# Designing a minibinder against a bacterial hemerythrin-like domain-containing protein

Target sequence: MTRFLEDDHRRLEELLGSAMVSRDRIEQERYDEFRAGLLRHIGMEEKILLPAAQLSNGGTALSMAATIRLDHGAIAALLMPSPTPELIAMLRSILNKHNEVEEGPDGLYATCDKLVSSETEQLMTKLRAAPAVAVLPHSDTPAVLGAVRRALERAGYAYPSDSRHS

Starting binder sequence: QFFWFDFDDEDSFFFMALLALYSALAANAAAEDEEEAERGAGILAFFLAKFDRSMDKVAREARREQQ

This is the structural model for those sequences.
Amino acid sequence: MTRFLEDDHRRLEELLGSAMVSRDRIEQERYDEFRAGLLRHIGMEEKILLPAAQLSNGGTALSMAATIRLDHGAIAALLMPSPTPELIAMLRSILNKHNEVEEGPDGLYATCDKLVSSETEQLMTKLRAAPAVAVLPHSDTPAVLGAVRRALERAGYAYPSDSRHS
Amino acid sequence: QFFWFDFDDEDSFFFMALLALYSALAANAAAEDEEEAERGAGILAFFLAKFDRSMDKVAREARREQQ
């Protein structure tokens, strides 16, 4: 399972990079492919991996699960507004930290490989079958932007707020 | 999608709220008249609040685990 999920992280990193045509330009079709794939990846962890690990852990959620779910919420929220270079830079920063937590030797994937080793092929079948999540038009309403700001703050991230003059 | 709506998992409530929020964004964007737009905006507001409450619950869980 670890190799499959890490490979998917690399694939998504490449998609995001390819969507950034230049410093100021996002290619929307590729960004939508990235968003759909990233939501699918989050879904695999939220609906397949974390529940299976919890069950194999005697019904107790993994100690890291809440932190990982906060990251998932912050990431998913950042996919709703129209992309800007600043938003994409923040998204990349969050993903880098989040992916290191998942890929580390005491991280989510290593822990899950140990806990669910007897079910690996069954879980891999489910992971491979997970469908893409349909992505929707961006929303930049005050309500959506407020929800994004709150999700980032709850997950421990600073929203880029500094428009002050120097 | 039926695949993501595997129904009895309390811990997946957060992801279900996220999918419902994305569905509400689609409905709001597709509104053809003022009545549809008002319904879509109401549905969107409902799921934004639900997502926000779910994030707050998870944040409290994360703080307890760190103590």

All structures and outcomes here come from computation, not from experiment.

## Along the binder's two helices

In the binder's second helix, Leu48 rests against target Ala143 and Val144, and Ala59 against target Leu70. Is the L48V+A59L candidate predicted to retain less affinity than the starting design?

No, it retains about the same, so the start remains the parent. Val48 only grazes the target, while Leu59 reaches target Arg154 as well as Leu70. The loss and gain may cancel.

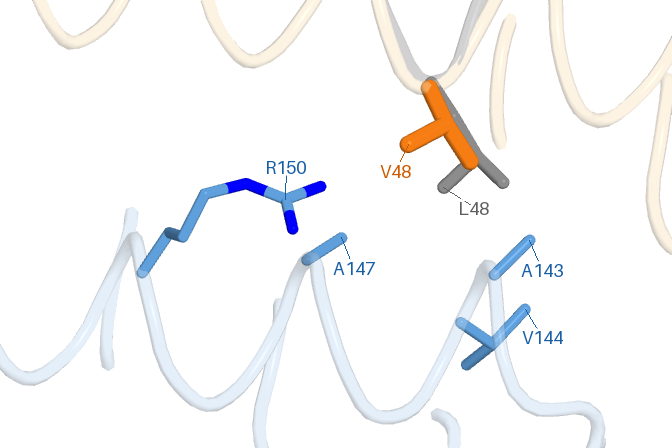
L48V near target Ala143, Val144, Ala147 and Arg150, with the old side chain gray, the new one orange and target residues blue. Throughout, dashed lines are the polar contacts of just the one model drawn; the description keeps to bonds found in a majority of the models.

In the first helix, Phe15 covers target Ile42, Gly43, Glu46 and Lys47, Leu19 meets target Val133, and Leu25 meets target Met80 and Leu136. Tell me whether F15Y+L19I+L25K gains or loses predicted affinity.

Neither; it is about unchanged, and the parent stays. Tyr15 and Ile19 make no lasting contact, and Lys25 shifts to target Pro137. A new salt bridge from binder Asp9 to target Lys47 may compensate.

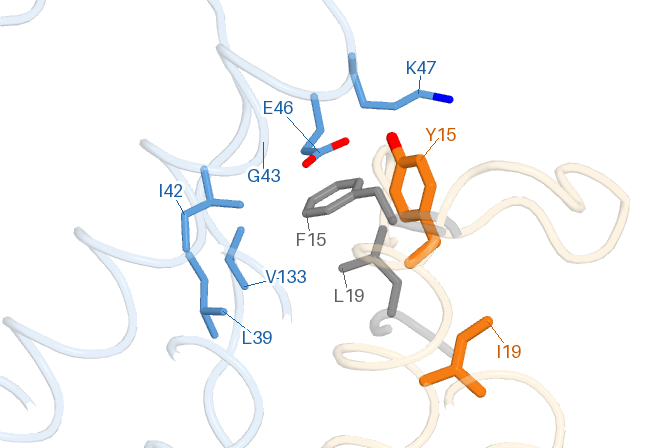
F15Y+L19I with target Leu39, Ile42, Gly43, Glu46, Lys47 and Val133.

Binder Asp11 hydrogen-bonds to target Gln54, binder Phe14 lies on target Gly73, and binder Phe51 covers target Gly73, Ala77 and Ala151. What does D11Y+F14K+F51Y do to the predicted strength of the complex?

It weakens it greatly and is discarded. No reliable bound arrangement emerges. Placing a charge and a hydroxyl against small nonpolar residues may be costly, but no single mutation can be blamed.

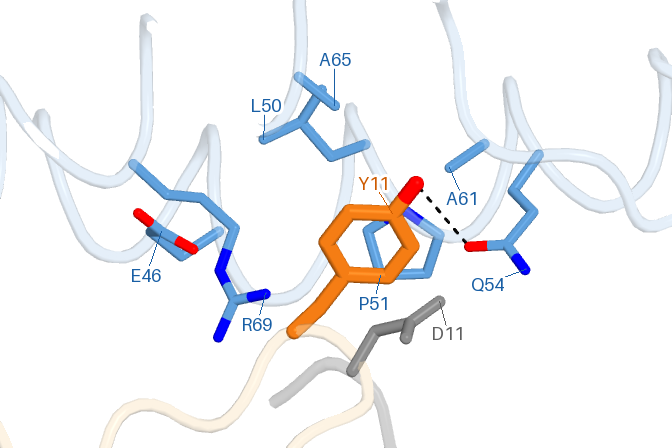
D11Y near target Glu46, Gln54 and Arg69.

## Around target Met80

Binder Tyr22 touches target Leu39, Met80 and Leu136 and hydrogen-bonds to the target's Ala76 backbone; binder Ser23 brushes target Leu136. Does Y22F+S23L retain less predicted affinity than the parent?

No, it holds more and becomes the parent. Phe22 gives up the hydrogen bond and sits among target Leu39, Leu79 and Met80, a greasy patch that plausibly suits a plain ring. Leu23 has no stable contact, though it could help by favoring the helix.

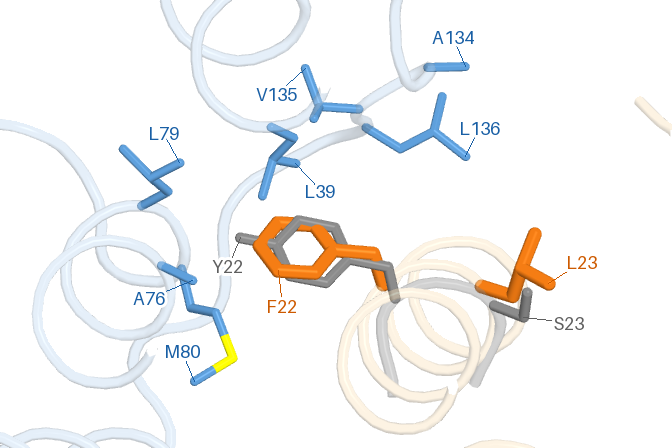
Y22F+S23L near target Leu39, Ala76, Leu79, Met80 and Leu136.

Binder Leu21 and Leu25 both lean on target Met80. Tell me whether L21V+L25M gains or loses modelled affinity.

It gains affinity and is carried forward. Val21 and Met25 both keep that contact, and Met25 also reaches the target's Pro137, His138 and Ser139 loop. Methionine's flexible chain may fit the gap between helix and loop, although neither mutation is tested alone.

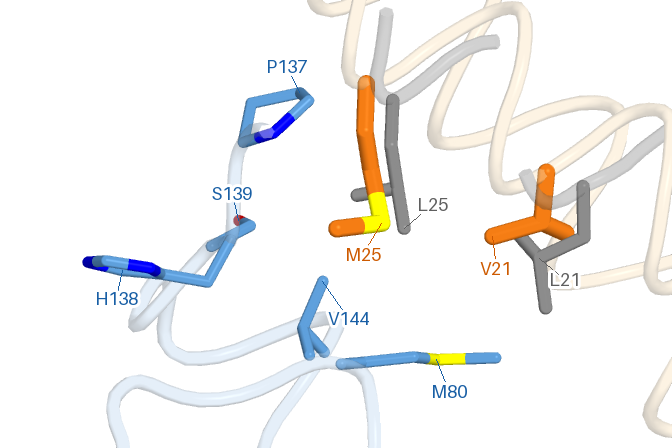
L21V+L25M near target Met80, Pro137, His138 and Ser139.

Binder Phe22 now nestles among target Leu39, Leu79, Met80 and Val135, while binder Ala59 skims target Leu70 and Arg154. What does F22A+A59R do to the computed strength of the complex?

It weakens it sharply, leaving no trustworthy docked structure, and the parent stands. Removing the ring probably leaves a hydrophobic hollow unfilled, and Arg59 may also be repelled by target Arg154.

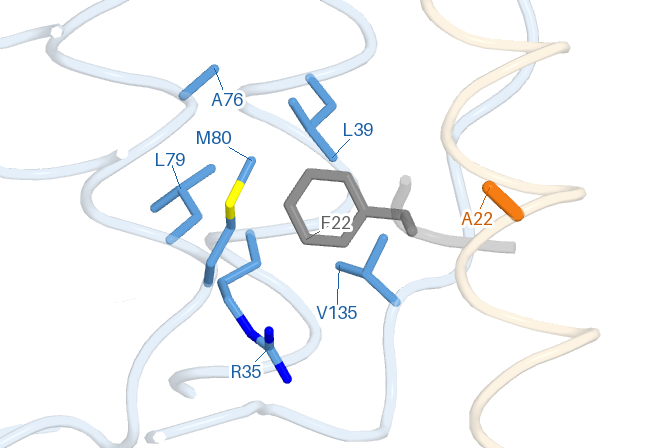
F22A, laid onto the parent's pose, near target Leu39, Leu79, Met80 and Val135.

## The binder's opening loop and far end

Phe3, in the binder's opening loop, contacts target Ile48, Ala129, Ala130 and Pro131. Binder Glu61 just reaches target Ala66. Is F3M+E61Y expected to retain less affinity than the parent?

No, it retains about the same and is not adopted. Met3 finds no settled partner, while Tyr61 rests on target Ala66. Either these changes balance or neither contact matters much.

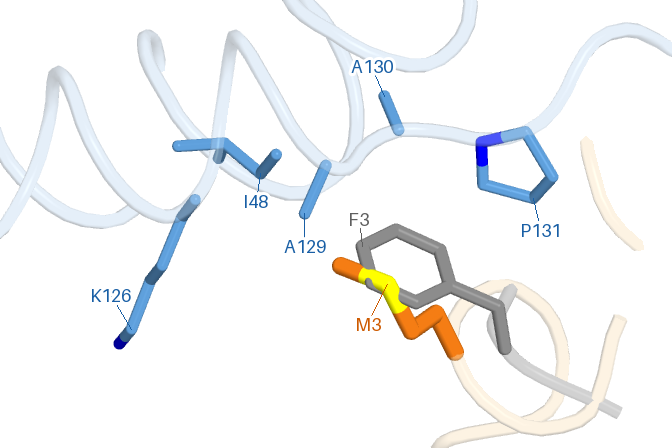
F3M near target Ile48, Ala129, Ala130 and Pro131.

The parent still has Phe3 on that patch and Phe22 beside target Leu39, Leu79, Met80 and Val135. Tell me whether F3N+F22Y gains or loses predicted affinity.

Neither, so the parent stays. Asn3 disengages, but binder Phe2 takes over target Ile48 and Pro131, suggesting an adaptable loop. Tyr22 keeps the ring's contacts and hydrogen-bonds to the backbone of target Ala76 and Met80. Either ring seems acceptable, which cautions against crediting the earlier gain to Y22F alone.

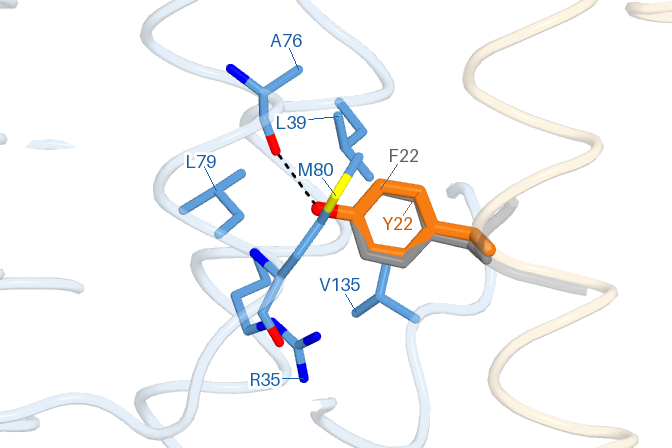
F22Y near target Leu39, Ala76, Leu79, Met80 and Val135.

Near the end of the second helix, Ala62 touches target Ala66, and Glu65 grazes target Leu62, Ser63 and Ala66. What does A62F+E65I do to the modelled strength of the complex?

Nothing notable, and both mutations are dropped. Phe62 spreads over target Ala66, Thr67 and Leu70, while Ile65 remains marginal. Extra hydrophobic bulk at this edge apparently adds little.

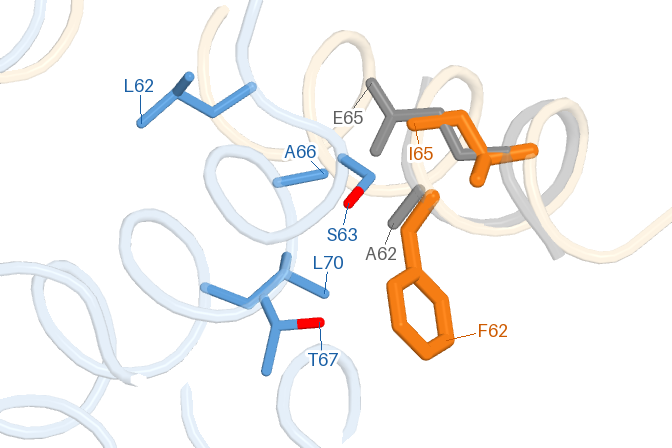
A62F+E65I near target Leu62, Ser63, Ala66, Thr67 and Leu70.

## Around target Arg69 and Lys47

Binder Leu18 meets target Ala76, binder Ser54 has no consistent contact, and binder Val58 lies against target Ala66, Arg69 and Leu70. Does L18I+S54G+V58Q retain less computed affinity than the parent?

No, it holds more and becomes the new parent. Ile18 keeps target Ala76, Gly54 stays uninvolved, and Gln58 keeps target Arg69 and Leu70. Glutamine may suit a charged neighbor better than valine does, but the contacts do not explain the gain.

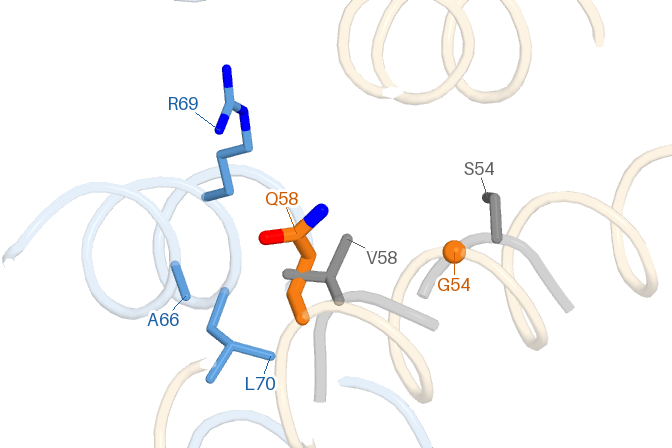
S54G+V58Q near target Ala66, Arg69 and Leu70.

Binder Ser12 sits against target Lys47, and binder Ala26 against target Pro137. Tell me whether S12T+A26E gains or loses predicted affinity.

Neither; it stays about level, and the parent is kept. Thr12 and Glu26 hold the same partners, suggesting room for modest variation at both sites.

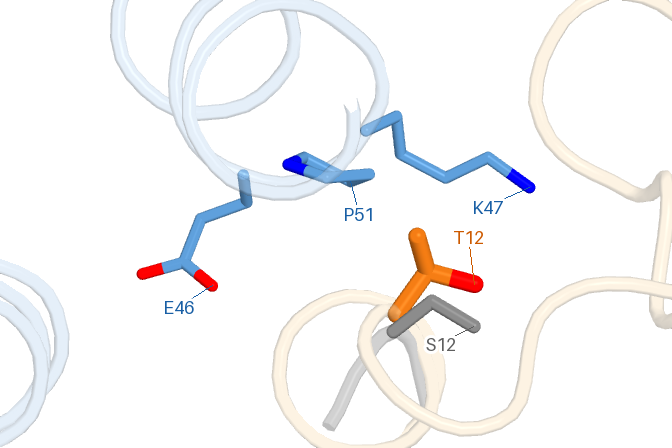
S12T near target Glu46, Lys47 and Pro51.

Binder Phe14 spans target Arg69 and Gly73, and binder Ala29 touches target Pro137. What does F14P+A29S do to the predicted strength of the complex?

It weakens it severely and is rejected. Pro14 loses steady contact, and Ser29 only brushes target Pro137. Proline removes the ring and lacks the backbone NH used in helical hydrogen bonding, making it the likelier culprit.

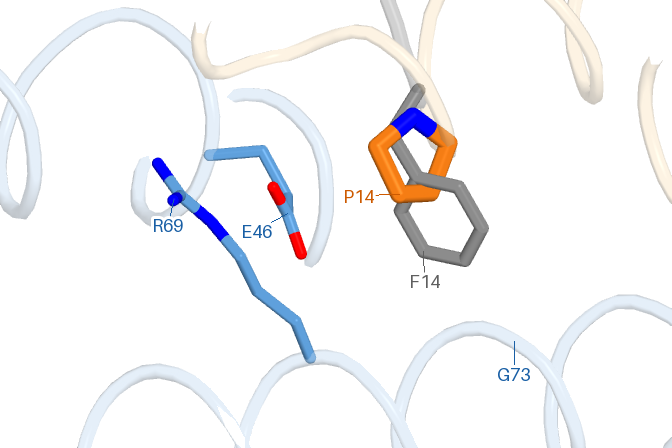
F14P near target Glu46, Arg69 and Gly73.

With Phe14 still over target Arg69 and Gly73, the parent has Leu44 lightly touching target Ser139 and Val144. Is F14M+L44F predicted to retain less affinity?

Yes, it retains less, and the parent stays. Phe44 settles against target Val144, but Met14 holds target Arg69 without covering Gly73. A flat ring may fit better over glycine, which has no side chain, though Phe44 could share the blame.

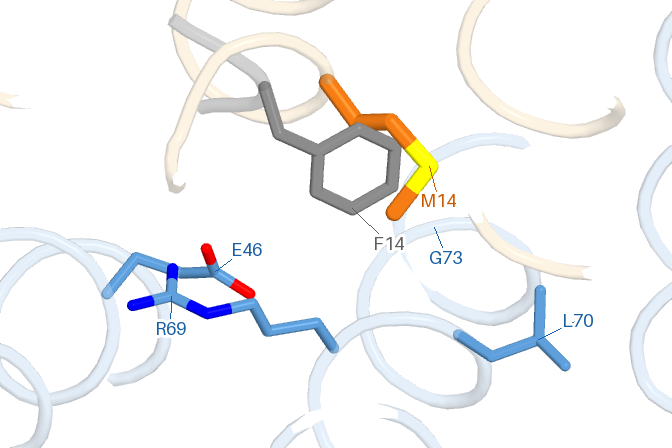
F14M near target Glu46, Arg69, Leu70 and Gly73.

Besides Phe14 on target Arg69 and Gly73, the parent has Ala62 skimming target Ala66, Thr67 and Leu70. Tell me whether F14Y+A62M gains or loses modelled affinity.

Neither; it is essentially unchanged and is not carried forward. Tyr14 contacts target Glu46 and Arg69 and hydrogen-bonds to the backbone of target Arg69 and Gly73, while Met62 meets target Leu70. Only this substitution at position 14 keeps an aromatic ring, and only this candidate among them avoids a predicted loss, suggesting that the ring matters.

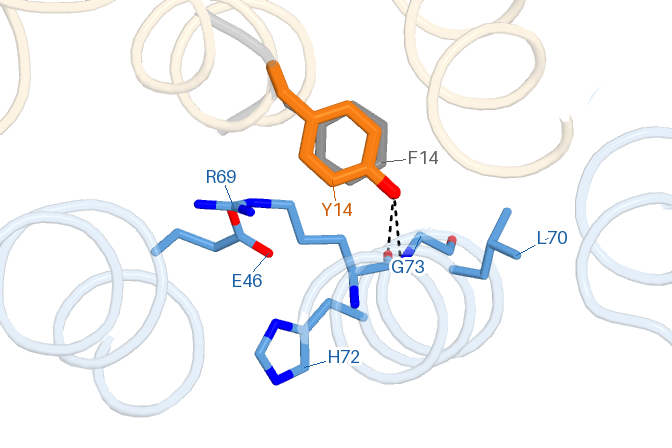
F14Y near target Glu46, Arg69, Leu70, His72 and Gly73.

## The target's His138 loop and Leu70 patch

Binder Phe7 lies along target Lys47, and binder Met25 bridges target Met80, His138 and Ser139. What does F7V+M25Q do to the computed strength of the complex?

It weakens it greatly and is set aside. Val7 has no lasting contact, and Gln25 leaves target Met80, merely grazing Pro137 and His138. Losing both contacts may be responsible. Polarity at position 25 is not a full explanation, since the earlier Lys25 candidate held level.

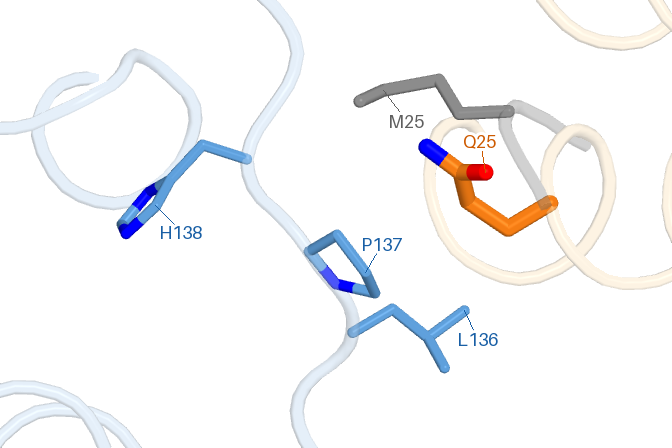
M25Q, with the parent laid onto the new pose, near target Leu136, Pro137 and His138.

Binder Leu23 skims target Leu136, and binder Met55 fits among target Leu70, Gly73, Ala151 and Arg154. Is L23F+M55F expected to retain less affinity than the parent?

Yes, it retains less and is not kept. Phe23 makes no stable contact. Phe55 keeps target Gly73 and Arg154 but exchanges Leu70 and Ala151 for Arg69. A rigid ring may fit this space less well than methionine.

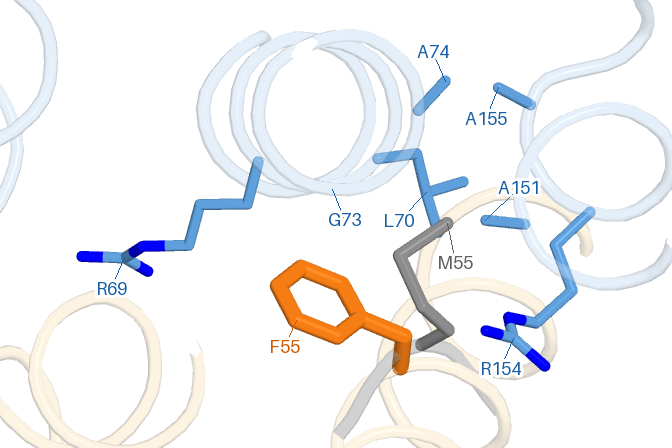
M55F near target Arg69, Leu70, Gly73, Ala151 and Arg154.

## What this target wants from a binder

The best design carries L18I+L21V+Y22F+S23L+L25M+S54G+V58Q and is predicted to bind far better than the start, with a confidently modelled interface.

Final binder sequence: QFFWFDFDDEDSFFFMAILAVFLAMAANAAAEDEEEAERGAGILAFFLAKFDRGMDKQAREARREQQ

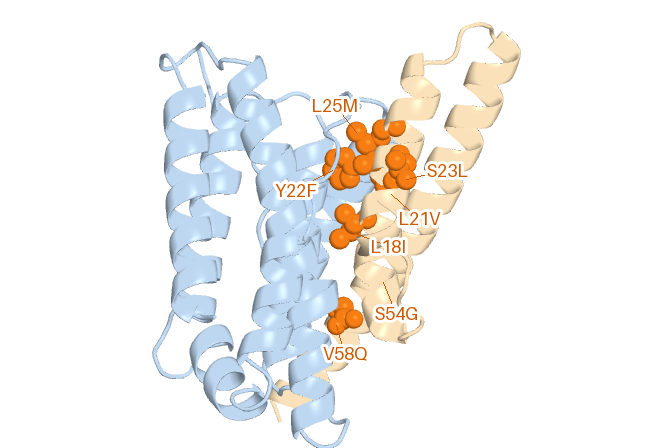
The whole final complex, with the target pale blue, the binder pale orange and side chains that differ from the start as orange spheres.

The predictions favor a largely hydrophobic face, though mutations always come in groups, so individual preferences are inferences. They favor aromatic rings at binder position 22, against target Leu39, Leu79 and Met80, and at position 14, over target Arg69 and Gly73. Flexible methionines suit position 25, between target Met80 and the His138 loop, and position 55, between target Leu70 and Ala151.

The best model also places binder Phe51 over target Gly73, Ala77, Met80 and Ala151, with binder Ile18 and Val21 against target Ala76 and Met80 respectively. Binder Trp4, Phe7 and Phe15 gather around target Lys47. On the polar side, binder Gln58 sits beside target Arg69, and binder Asp52 and Asp56 form salt bridges with target Arg150 and Arg154, although neither aspartate is ever varied.

Binder positions 3, 12, 26, 61, 62 and 65 appear tolerant but offer no predicted gain. The predictions argue against removing the ring at 14 or 22, putting proline in the first helix, replacing Met55 with a rigid ring, or giving up the Phe7 and Met25 contacts together.